Designing a minibinder for tagatose 1,6-diphosphate aldolase

The target was bacterial tagatose 1,6-diphosphate aldolase: MGRLMTEEKFSLLCSLANERGIITATAMDQRGSLKKALAQYSQNEVTEKQLIAFKTLVSEILSPHASSILLDPEYGWPAAKQRADNAGLIMAYEQTGYSAEDENRMPDLLPEWSVLRLKQRGAQAVKLLVYYDPDDREEINTVKQALIERVGLECKALNLPFFLEPLCYSRHIPDSKGIEFAKVRPHNVRKMMKEFSRPAYHIDVLKVEVPVNVHYVKGLKANEGHPVAYTLEEAKTLMQEAAAAAEVPFIFLSGGVTDEVFIETLEFAGEAQIPFSGVLCGRASWQDGIPVYARHGEAALREWLLNVGVKRVQKLNDVLQKNAVAWWNVYGGKERLNIVAG

The starting minibinder was: MKVKKFNSKDDFIDLLDDLLKEYSHDDYSDFELDDLVFMIFKYKKMAEKAKSEEELKKYYKEFARAYVGYMDDFGLEDDDYYDLKEYLNEER

Co-folded model of the target and the binder:
Amino acid sequence: MGRLMTEEKFSLLCSLANERGIITATAMDQRGSLKKALAQYSQNEVTEKQLIAFKTLVSEILSPHASSILLDPEYGWPAAKQRADNAGLIMAYEQTGYSAEDENRMPDLLPEWSVLRLKQRGAQAVKLLVYYDPDDREEINTVKQALIERVGLECKALNLPFFLEPLCYSRHIPDSKGIEFAKVRPHNVRKMMKEFSRPAYHIDVLKVEVPVNVHYVKGLKANEGHPVAYTLEEAKTLMQEAAAAAEVPFIFLSGGVTDEVFIETLEFAGEAQIPFSGVLCGRASWQDGIPVYARHGEAALREWLLNVGVKRVQKLNDVLQKNAVAWWNVYGGKERLNIVAG
Amino acid sequence: MKVKKFNSKDDFIDLLDDLLKEYSHDDYSDFELDDLVFMIFKYKKMAEKAKSEEELKKYYKEFARAYVGYMDDFGLEDDDYYDLKEYLNEER
């Protein structure tokens, strides 16, 4: 018998996905990094109003081509209001701004929000980001697991979909984008997929890093100019092993790579027959619009989004149509879900 | 001409401290910049513990590659980015 869920949660999950059950989501929950990027190209001080305006235009123009959009409660509510009717709303719940000395990267929640308040304001899902090392000390992982359980219970009580974003980190390997980290990432993603599939967390969707870093896979275009961490066959096996550990739907984050690298990544996952259920794609789709807005203003950004941004999203959607599976696939199909009232 | 190479542990640590100060500003807190801050801090700890000039130079080269990579991903540039990028090009 498949996953038990309420009619309300089922309806919300469907609204976050397209008609085939694939999550084709745009991520726009950047806060300080977006502000700093805008400031780099601006002749004037970047204001909160400009940050909000950028997010709002991205939402207005890209969300018609997405199944959902991920925003933050600090700057994202105007963008949420301007999203297309077809796009579901996912809201981030984590606090950022870690102390450099916090080697445990202990998570925290936005203190003025709760899942109830986010839902009342219009969120159709909540996303929580947690740095996690599955091989970390028990006392550290116990605290992180308990926080995730508490958020999961909040979401369950409100029939709201819960997206967990567990990001790999290491106490010993400082560069998360480098080859040494690439060697441990498949193990960490696999163990996180297994752990966070457990029913106690009430996670509806895992938003994960791609288990291999394609910059280090021999034979891919993305490997050009980089050393090799995996043969092509090793990378496929590692991807398959990580995916086999998941018992809930999972989607890939883009991680700041270019749209070309992300497309190659998703095609590689399709070739490896990885049953991923979509993406949350951010900077790959809209990052190049930042200098356009900062230098030339709102009208220029609108034109760039219509002529370049939309095409990037549409190309990504074509790749997802060919390579991703419906979110209900992990449960044996839509008809095998155990849908109950209330 | 470019900024001269780092020749000492203290110069490397001074760079890392300056970058930590830059990116730990409250106005720029973000999950992506948090990851950058953690990376810089770890290299500071490694540089403090380096036991040889060879080990220090290895960490400096690794840091240069990491910093340039993170900044490329964020679409950011600064004087340190250009100096470290030039250093990496000259090592080839």
């Amino acid at each position: 018998m498949g996953r038990l869920m309420t009619e309300e949660k089922f309806s919300l999950l469907c609204s976050l996905a397209n008609e085939r059950g694939i999550i084709t989501a745009t991520a726009m929950d950047q806060r300080g990094s977006l502000k700093k990027a805008l400031a780099q190209y601006s002749q004037n001080e970047v204001t909160e109003k400009q940050l909000i305006a950028f997010k709002t235009l991205v939402s207005e123009i890209l969300s018609p081509h997405a199944s959902s959009i991920l925003l933050d409660p600090e700057y994202g509510w105007p963008a949420a209001k301007q999203r297309a009717d077809n796009a579901g709303l996912i809201m981030a719940y984590e606090q950022t701004g870690y102390s450099a000395e916090d080697e445990n990267r202990m998570p925290d929640l936005l203190p003025e929000w709760s899942v109830l308040r986010l839902k009342q304001r219009g969120a159709q899902a909540v996303k929580l980001l947690v740095y996690y090392d599955p091989d970390d000390r028990e006392e550290i992982n116990t605290v992180k697991q308990a926080l995730i359980e508490r958020v999961g219970l909040e979401c369950k009580a409100l029939n709201l979909p819960f997206f967990l974003e567990p990001l790999c980190y290491s106490r010993h390997i400082p560069d998360s984008k480098g080859i040494e980290f690439a060697k441990v990432r498949p193990h960490n993603v696999r163990k996180m997929m297994k752990e966070f599939s457990r029913p106690a967390y009430h996670i509806d969707v895992l938003k994960v890093e791609v288990p291999v870093n394609v910059h280090y896979v021999k034979g891919l275009k993305a490997n050009e100019g980089h050393p090799v961490a995996y043969t092509l066959e090793e990378a496929k096996t590692l991807m398959q092993e990580a995916a086999a550990a998941a018992e809930v739907p999972f989607i890939f984050l883009s991680g700041g790579v270019t749209d070309e690298v992300f497309i190659e990544t998703l095609e590689f996952a399709g070739e490896a027959q990885i049953p991923f259920s979509g993406v949350l794609c951010g900077r790959a789709s809209w990052q190049d619009g930042i200098p356009v807005y900062a230098r030339h203003g709102e009208a220029a950004l609108r034109e760039w989004l219509l002529n370049v941004g939309v095409k990037r999203v549409q190309k990504l959607n074509d790749v997802l149509q060919k390579n991703a599976v419906a979110w209900w696939n992990v449960y044996g199909g839509k008809e095998r879900l155990n849908i109950v009232a209330g | 001409m470019k900024v001269k190479k780092f020749n000492s542990k203290d110069d490397f640590i001074d760079l890392l401290d300056d970058l930590l100060k830059e990116y730990s500003h409250d106005d720029y807190s973000d999950f992506e910049l948090d990851d950058l801050v953690f990376m810089i801090f770890k290299y500071k700890k490694m540089a403090e513990k380096a036991k040889s000039e060879e080990e220090l130079k290895k960490y400096y080269k690794e840091f240069a590659r990491a910093y340039v990579g993170y900044m490329d991903d964020f679409g950011l540039e600064d004087d340190d980015y250009y100096d470290l990028k030039e250093y990496l090009n000259e090592e080839r």

Every structure and binding effect described here was predicted by computation, not measured.

The first design put glutamate in place of Asp30, a binder loop residue that hydrogen-bonded to the backbone of target Arg31, Gly32 and Ser33. It underperformed the starting parent in silico. Glutamate kept those bonds, but binder Glu32 stopped resting against target Arg283, so the longer side chain may have nudged its neighbors out of position.

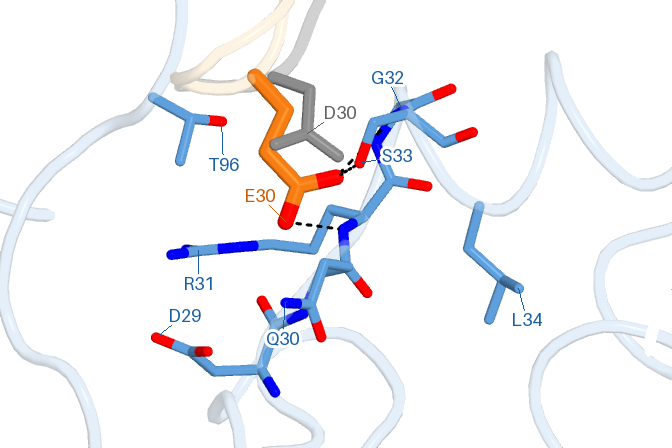
Glutamate (orange) in place of Asp30 (gray), with target Arg31, Gly32 and Ser33 in blue. Only one of the repeated predictions is pictured each time, with dashes for its possible hydrogen bonds; a bond that most other predictions lack is treated as absent in the text.

Next came glutamate in place of Asp35, which reached from the binder's second helix to form a salt bridge with target Arg105 and a hydrogen bond with Ser176. The swap was predicted to be helpful, and this design became the parent. Glutamate kept both partners and also met target Tyr131 through packing and a hydrogen bond, probably thanks to its extra reach.

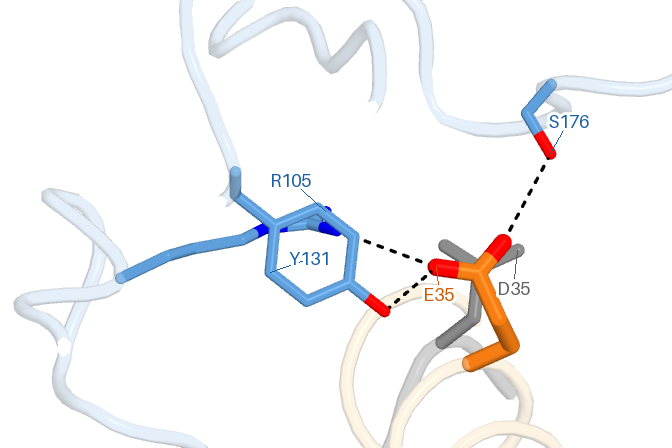
Glutamate in place of Asp35, with target Arg105, Tyr131 and Ser176.

Three swaps followed together: glutamate in place of Asp34, phenylalanine in place of Met46 and asparagine in place of Gly69. Asp34 had bonded to the backbone of target Gly97 and Tyr98, Met46 had leaned on target Pro174, and Gly69 had no regular partner. The design underperformed in silico. Those contacts survived, and Glu34 also pressed against target Thr96 and Gly97, leaving no obvious culprit.

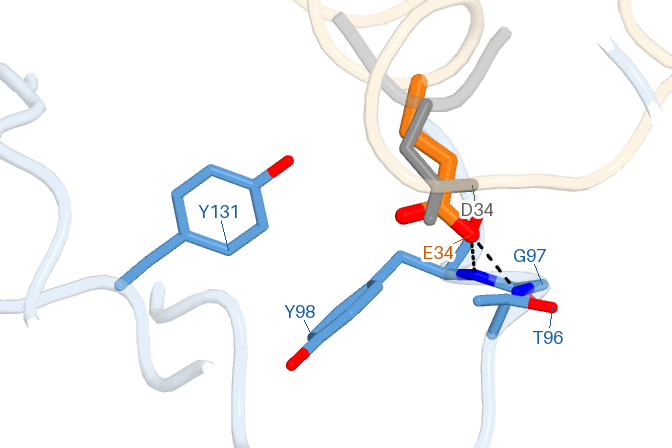
Glutamate in place of Asp34, with target Thr96, Gly97 and Tyr98.

Glutamate in place of Asp34 was then tried alone, facing the same stretch of target backbone. It was predicted to be harmful, although it kept the backbone bonds and added a hydrogen bond to target Tyr131. Binder Phe31 lost touch with target Leu167, suggesting that the longer acid disturbed the fit nearby.

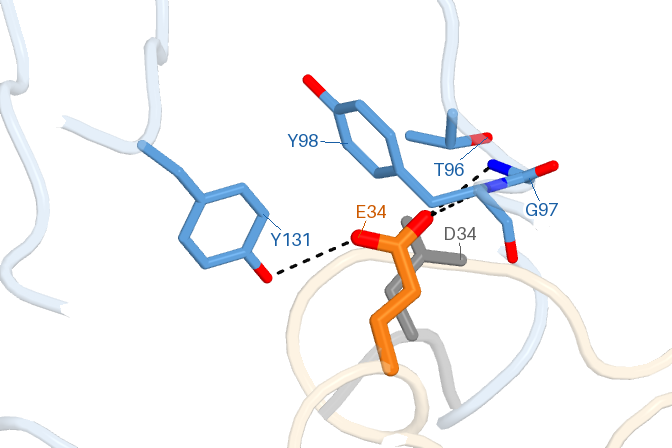
Glutamate in place of Asp34, with target Gly97, Tyr98 and Tyr131.

Another design had aspartate in place of Glu22, glutamine in place of Asp34 and histidine in place of Asp72. Glu22 had formed a salt bridge with target Lys36, Asp34 had held the target backbone, and Asp72 had grazed target Gln287. In silico, this combination underperformed. Asp22 lost the bridge, Gln34 bonded to target Tyr98 but not Gly97, and His72 remained peripheral. Either loss could have contributed.

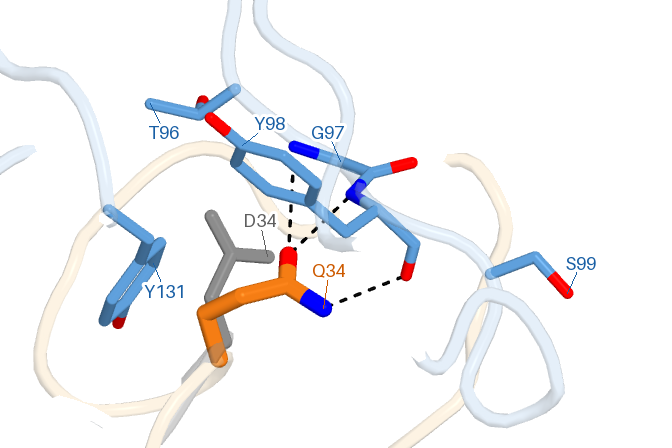
Glutamine in place of Asp34, with target Gly97, Tyr98 and Ser99.

The next design put aspartate in place of Phe31, histidine in place of Leu33 and histidine in place of Glu77. Phe31 had nestled against target Leu167, Leu33 had lain along target Gly32, Ser33 and Lys36, and Glu77's backbone had bonded to target Gln40. The set was predicted to be very harmful. His33 made only glancing contact, and the other two found no lasting partner. Lost hydrophobic packing was a plausible cause, though no swap was tested alone.

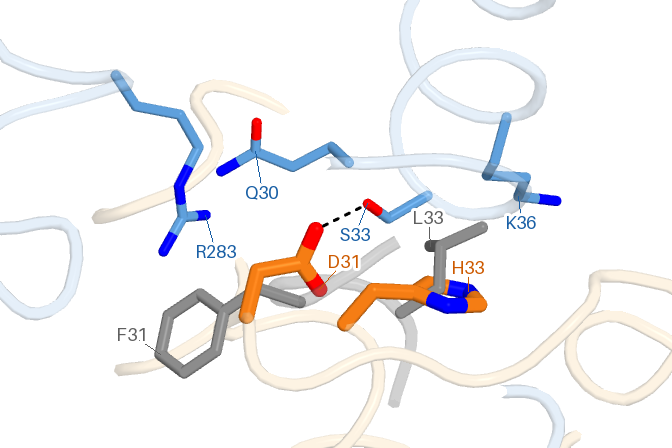
Aspartate in place of Phe31 and histidine in place of Leu33, with the old binder overlaid on the new pose near target Gln30, Ser33, Lys36 and Arg283.

Glutamate in place of Lys21 reversed a charge on the binder's first helix, at a position with no consistent target contact. It was predicted to be harmless but was not kept. Glutamate found no partner either, which probably explains the indifference.

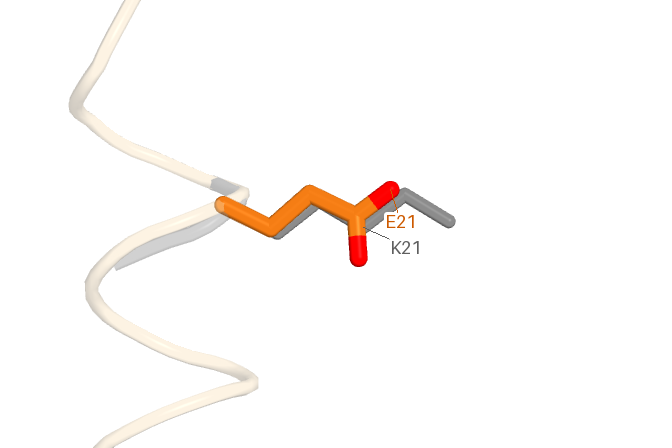
Glutamate in place of Lys21, with no target residue near enough to show.

Histidine then went in place of Ser29, a loop residue whose backbone bonded to target Thr96. This design underperformed in silico. Histidine leaned on target Gly97, and its backbone bonded to target Gly32, which lost its bond to binder Tyr28. The larger side chain seems to have shifted the loop.

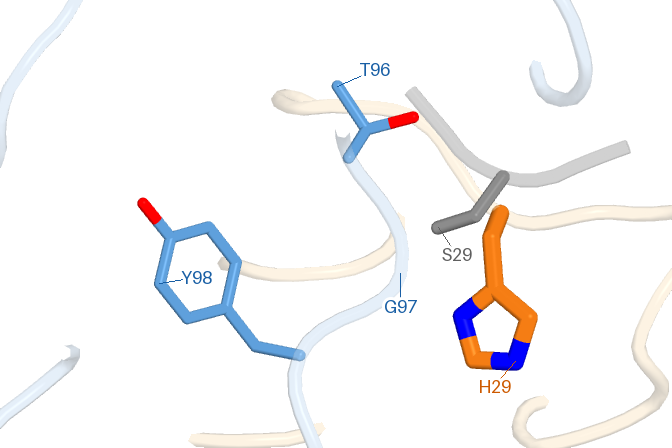
Histidine in place of Ser29, with target Thr96, Gly97 and Tyr98.

Aspartate in place of Tyr28 removed a ring that lay against target Gly32, Lys35 and Tyr75. The design matched the parent in silico and did not replace it. Aspartate preserved a backbone bond to target Gly32, formed a salt bridge with Lys35 and hydrogen-bonded to Tyr75, apparently a fair trade for the lost packing.

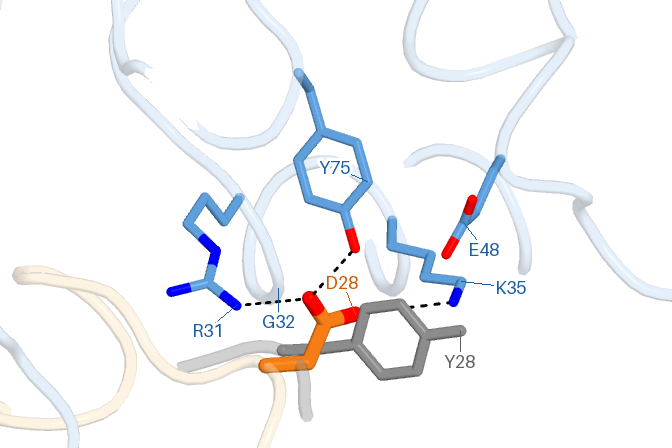
Aspartate in place of Tyr28, with target Gly32, Lys35 and Tyr75.

Threonine in place of Glu32 arrived with lysine in place of Ala66 and tyrosine in place of Asp73. Glu32 and Asp73 had formed salt bridges with target Arg283 and Lys177, respectively, while Ala66 had touched target Asp175. The design underperformed badly in silico, and no reliable binding arrangement emerged. Removing two acids that faced positive charges may have been responsible, but the swaps could not be separated.

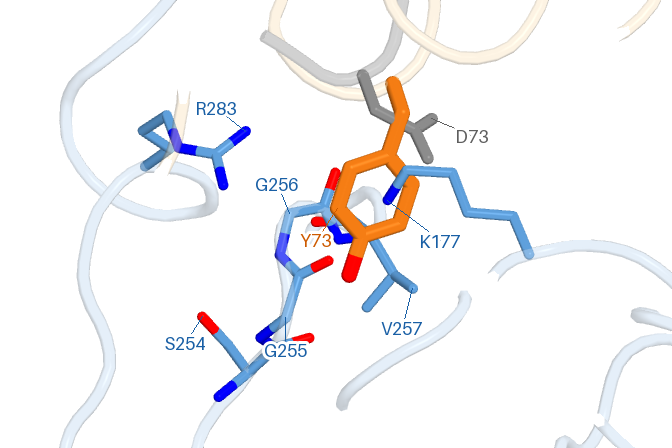
Tyrosine in place of Asp73, overlaid on the parent's pose near target Lys177, Gly256 and Arg283.

The following design had aspartate in place of Glu35, leucine in place of Lys42 and asparagine in place of Gly69. Glu35 had engaged target Arg105, Tyr131 and Ser176, and Gly69 had been unengaged. Lys42 had rested on target Arg171 and Pro174, close to the like charge of Arg105. Together the swaps were predicted to be harmless, and the parent stayed. Asp35 lost the bond to target Ser176, Leu42 kept the packing without the charge, and Asn69 brushed target Lys177. Reduced repulsion may have offset the shorter acid.

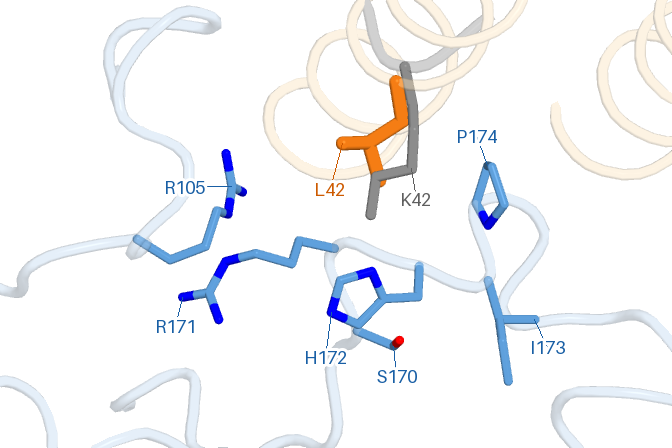
Leucine in place of Lys42, with target Arg105, Arg171 and Pro174.

Isoleucine in place of Glu35 changed only the acid facing target Arg105, Tyr131 and Ser176. It was predicted to be severely harmful, and the binder could not be placed with confidence. A branched hydrocarbon can make none of glutamate's side-chain bonds, which probably left this polar patch unsatisfied.

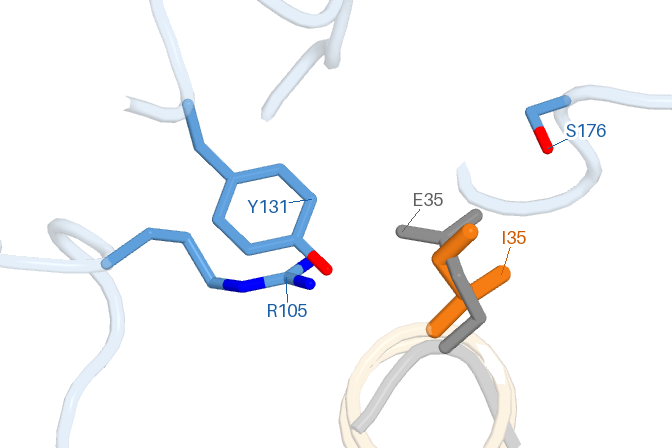
Isoleucine in place of Glu35, with target Arg105, Tyr131 and Ser176.

Back in the binder's loop, tryptophan went in place of Asp27, which had only skimmed target Tyr75. The result underperformed in silico. Tryptophan settled against target Lys35 and Glu48, but binder Tyr28 lost its bond to target Gly32, as did binder Glu32 to target Gln30. Fitting the bulky ring may have cost more than it gained.

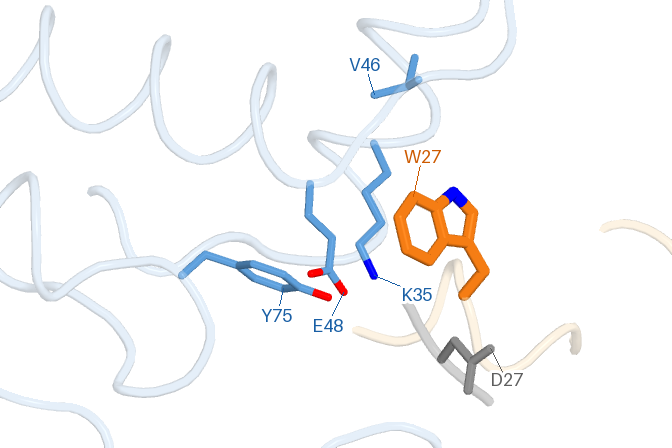
Tryptophan in place of Asp27, with target Lys35, Glu48 and Tyr75.

Aspartate in place of Tyr28 returned alongside glycine in place of Lys42 and methionine in place of Phe74. Tyr28 had lain against target Lys35 and Tyr75, Lys42 near target Arg105, and Phe74 against target Lys177 and Arg283. The design outperformed the parent in silico, and all three swaps were carried forward. Asp28 again paired with target Lys35, despite the nearby negative charge of target Glu74, while Gly42 and Met74 made little contact. Since Asp28 alone had been neutral, the gain probably involved the other swaps, perhaps through relief of the repulsion from target Arg105.

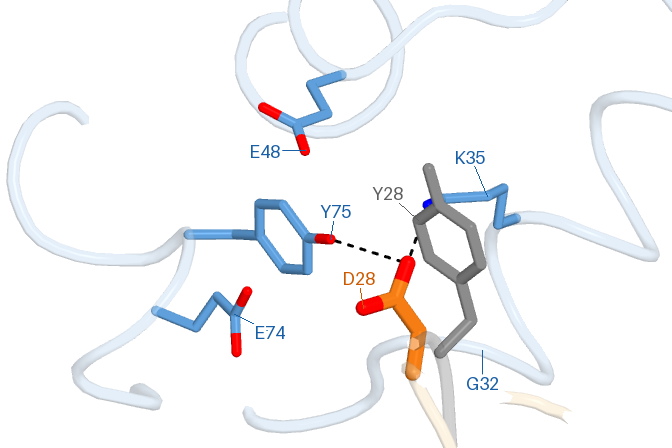
Aspartate in place of Tyr28, with target Lys35, Glu74 and Tyr75.

The new parent received methionine in place of Ser29, aspartate in place of Glu32 and lysine in place of Phe41. Ser29's backbone had bonded to target Arg31 and Thr96, Glu32 had engaged target Gln30 and Arg283, and Phe41 had covered target Ala100 and Glu101. The trio was predicted to be harmful. The new residues let go of target Arg31, Gln30 and Glu101, and binder Glu35 lost its salt bridge, so several losses may have added up.

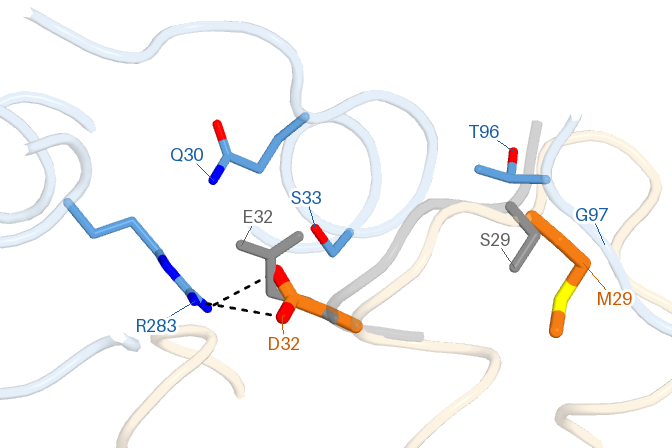
Aspartate in place of Glu32 and methionine in place of Ser29, with target Gln30, Thr96, Gly97 and Arg283.

Tyrosine in place of Met39 altered a second-helix residue that rested on target Pro174. It underperformed in silico. The ring touched both target Pro174 and Asp175, while binder Tyr70 lost its hydrogen bond to that aspartate, possibly through crowding.

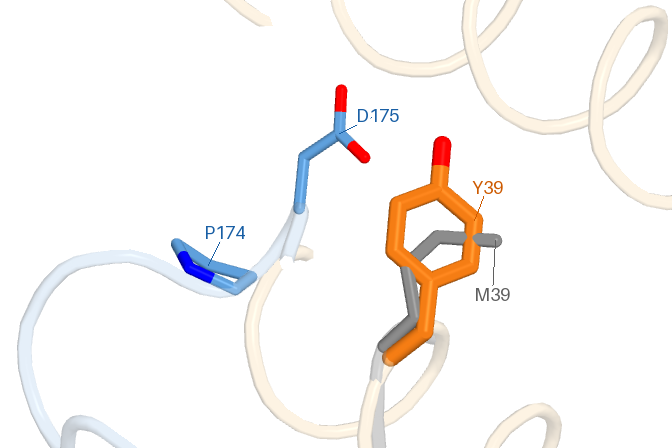
Tyrosine in place of Met39, with target Pro174 and Asp175.

Valine went in place of Glu35, which still bonded to target Arg105, Tyr131 and Ser176. The swap was predicted to be harmful. Valine scarcely reached the latter two and could form no salt bridge, again suggesting that this site favors an acid.

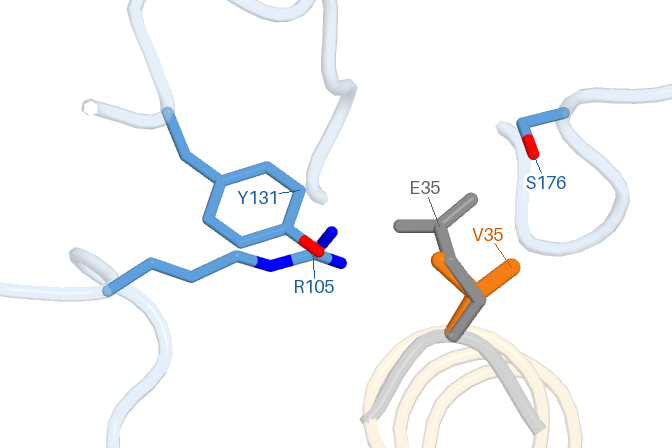
Valine in place of Glu35, with target Arg105, Tyr131 and Ser176.

The best design had aspartate in place of Tyr28, glutamate in place of Asp35, glycine in place of Lys42 and methionine in place of Phe74. It far outperformed the starting binder in silico, with a confidently predicted interface.

Its sequence was: MKVKKFNSKDDFIDLLDDLLKEYSHDDDSDFELDELVFMIFGYKKMAEKAKSEEELKKYYKEFARAYVGYMDDMGLEDDDYYDLKEYLNEER

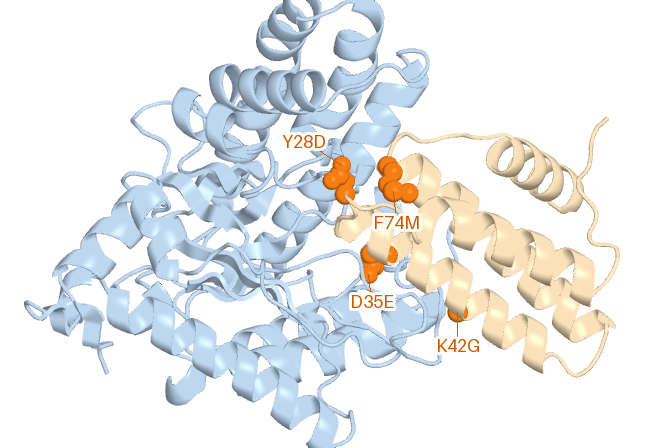
The final complex, with the target in pale blue, the binder in pale orange and the side chains changed from the start as orange spheres.

The predictions favored an acidic binder whose interface was carried largely by the second helix and the loop before it. Length mattered as well as charge. Short aspartates at binder positions 30 and 34 suited the target's backbone, while the longer glutamate at 35 reached target Arg105, Tyr131 and Ser176. Combined swaps gave less direct support for keeping acids at binder positions 32 and 73, opposite target Arg283 and Lys177, keeping hydrophobic side chains at 31 and 33, and dropping the positive charge at 42. Binder position 28 accepted either tyrosine or aspartate. The predictions argued against branched hydrophobic residues at 35 and against rings at 27, 29 and 39, where new contacts came with the loss of existing hydrogen bonds.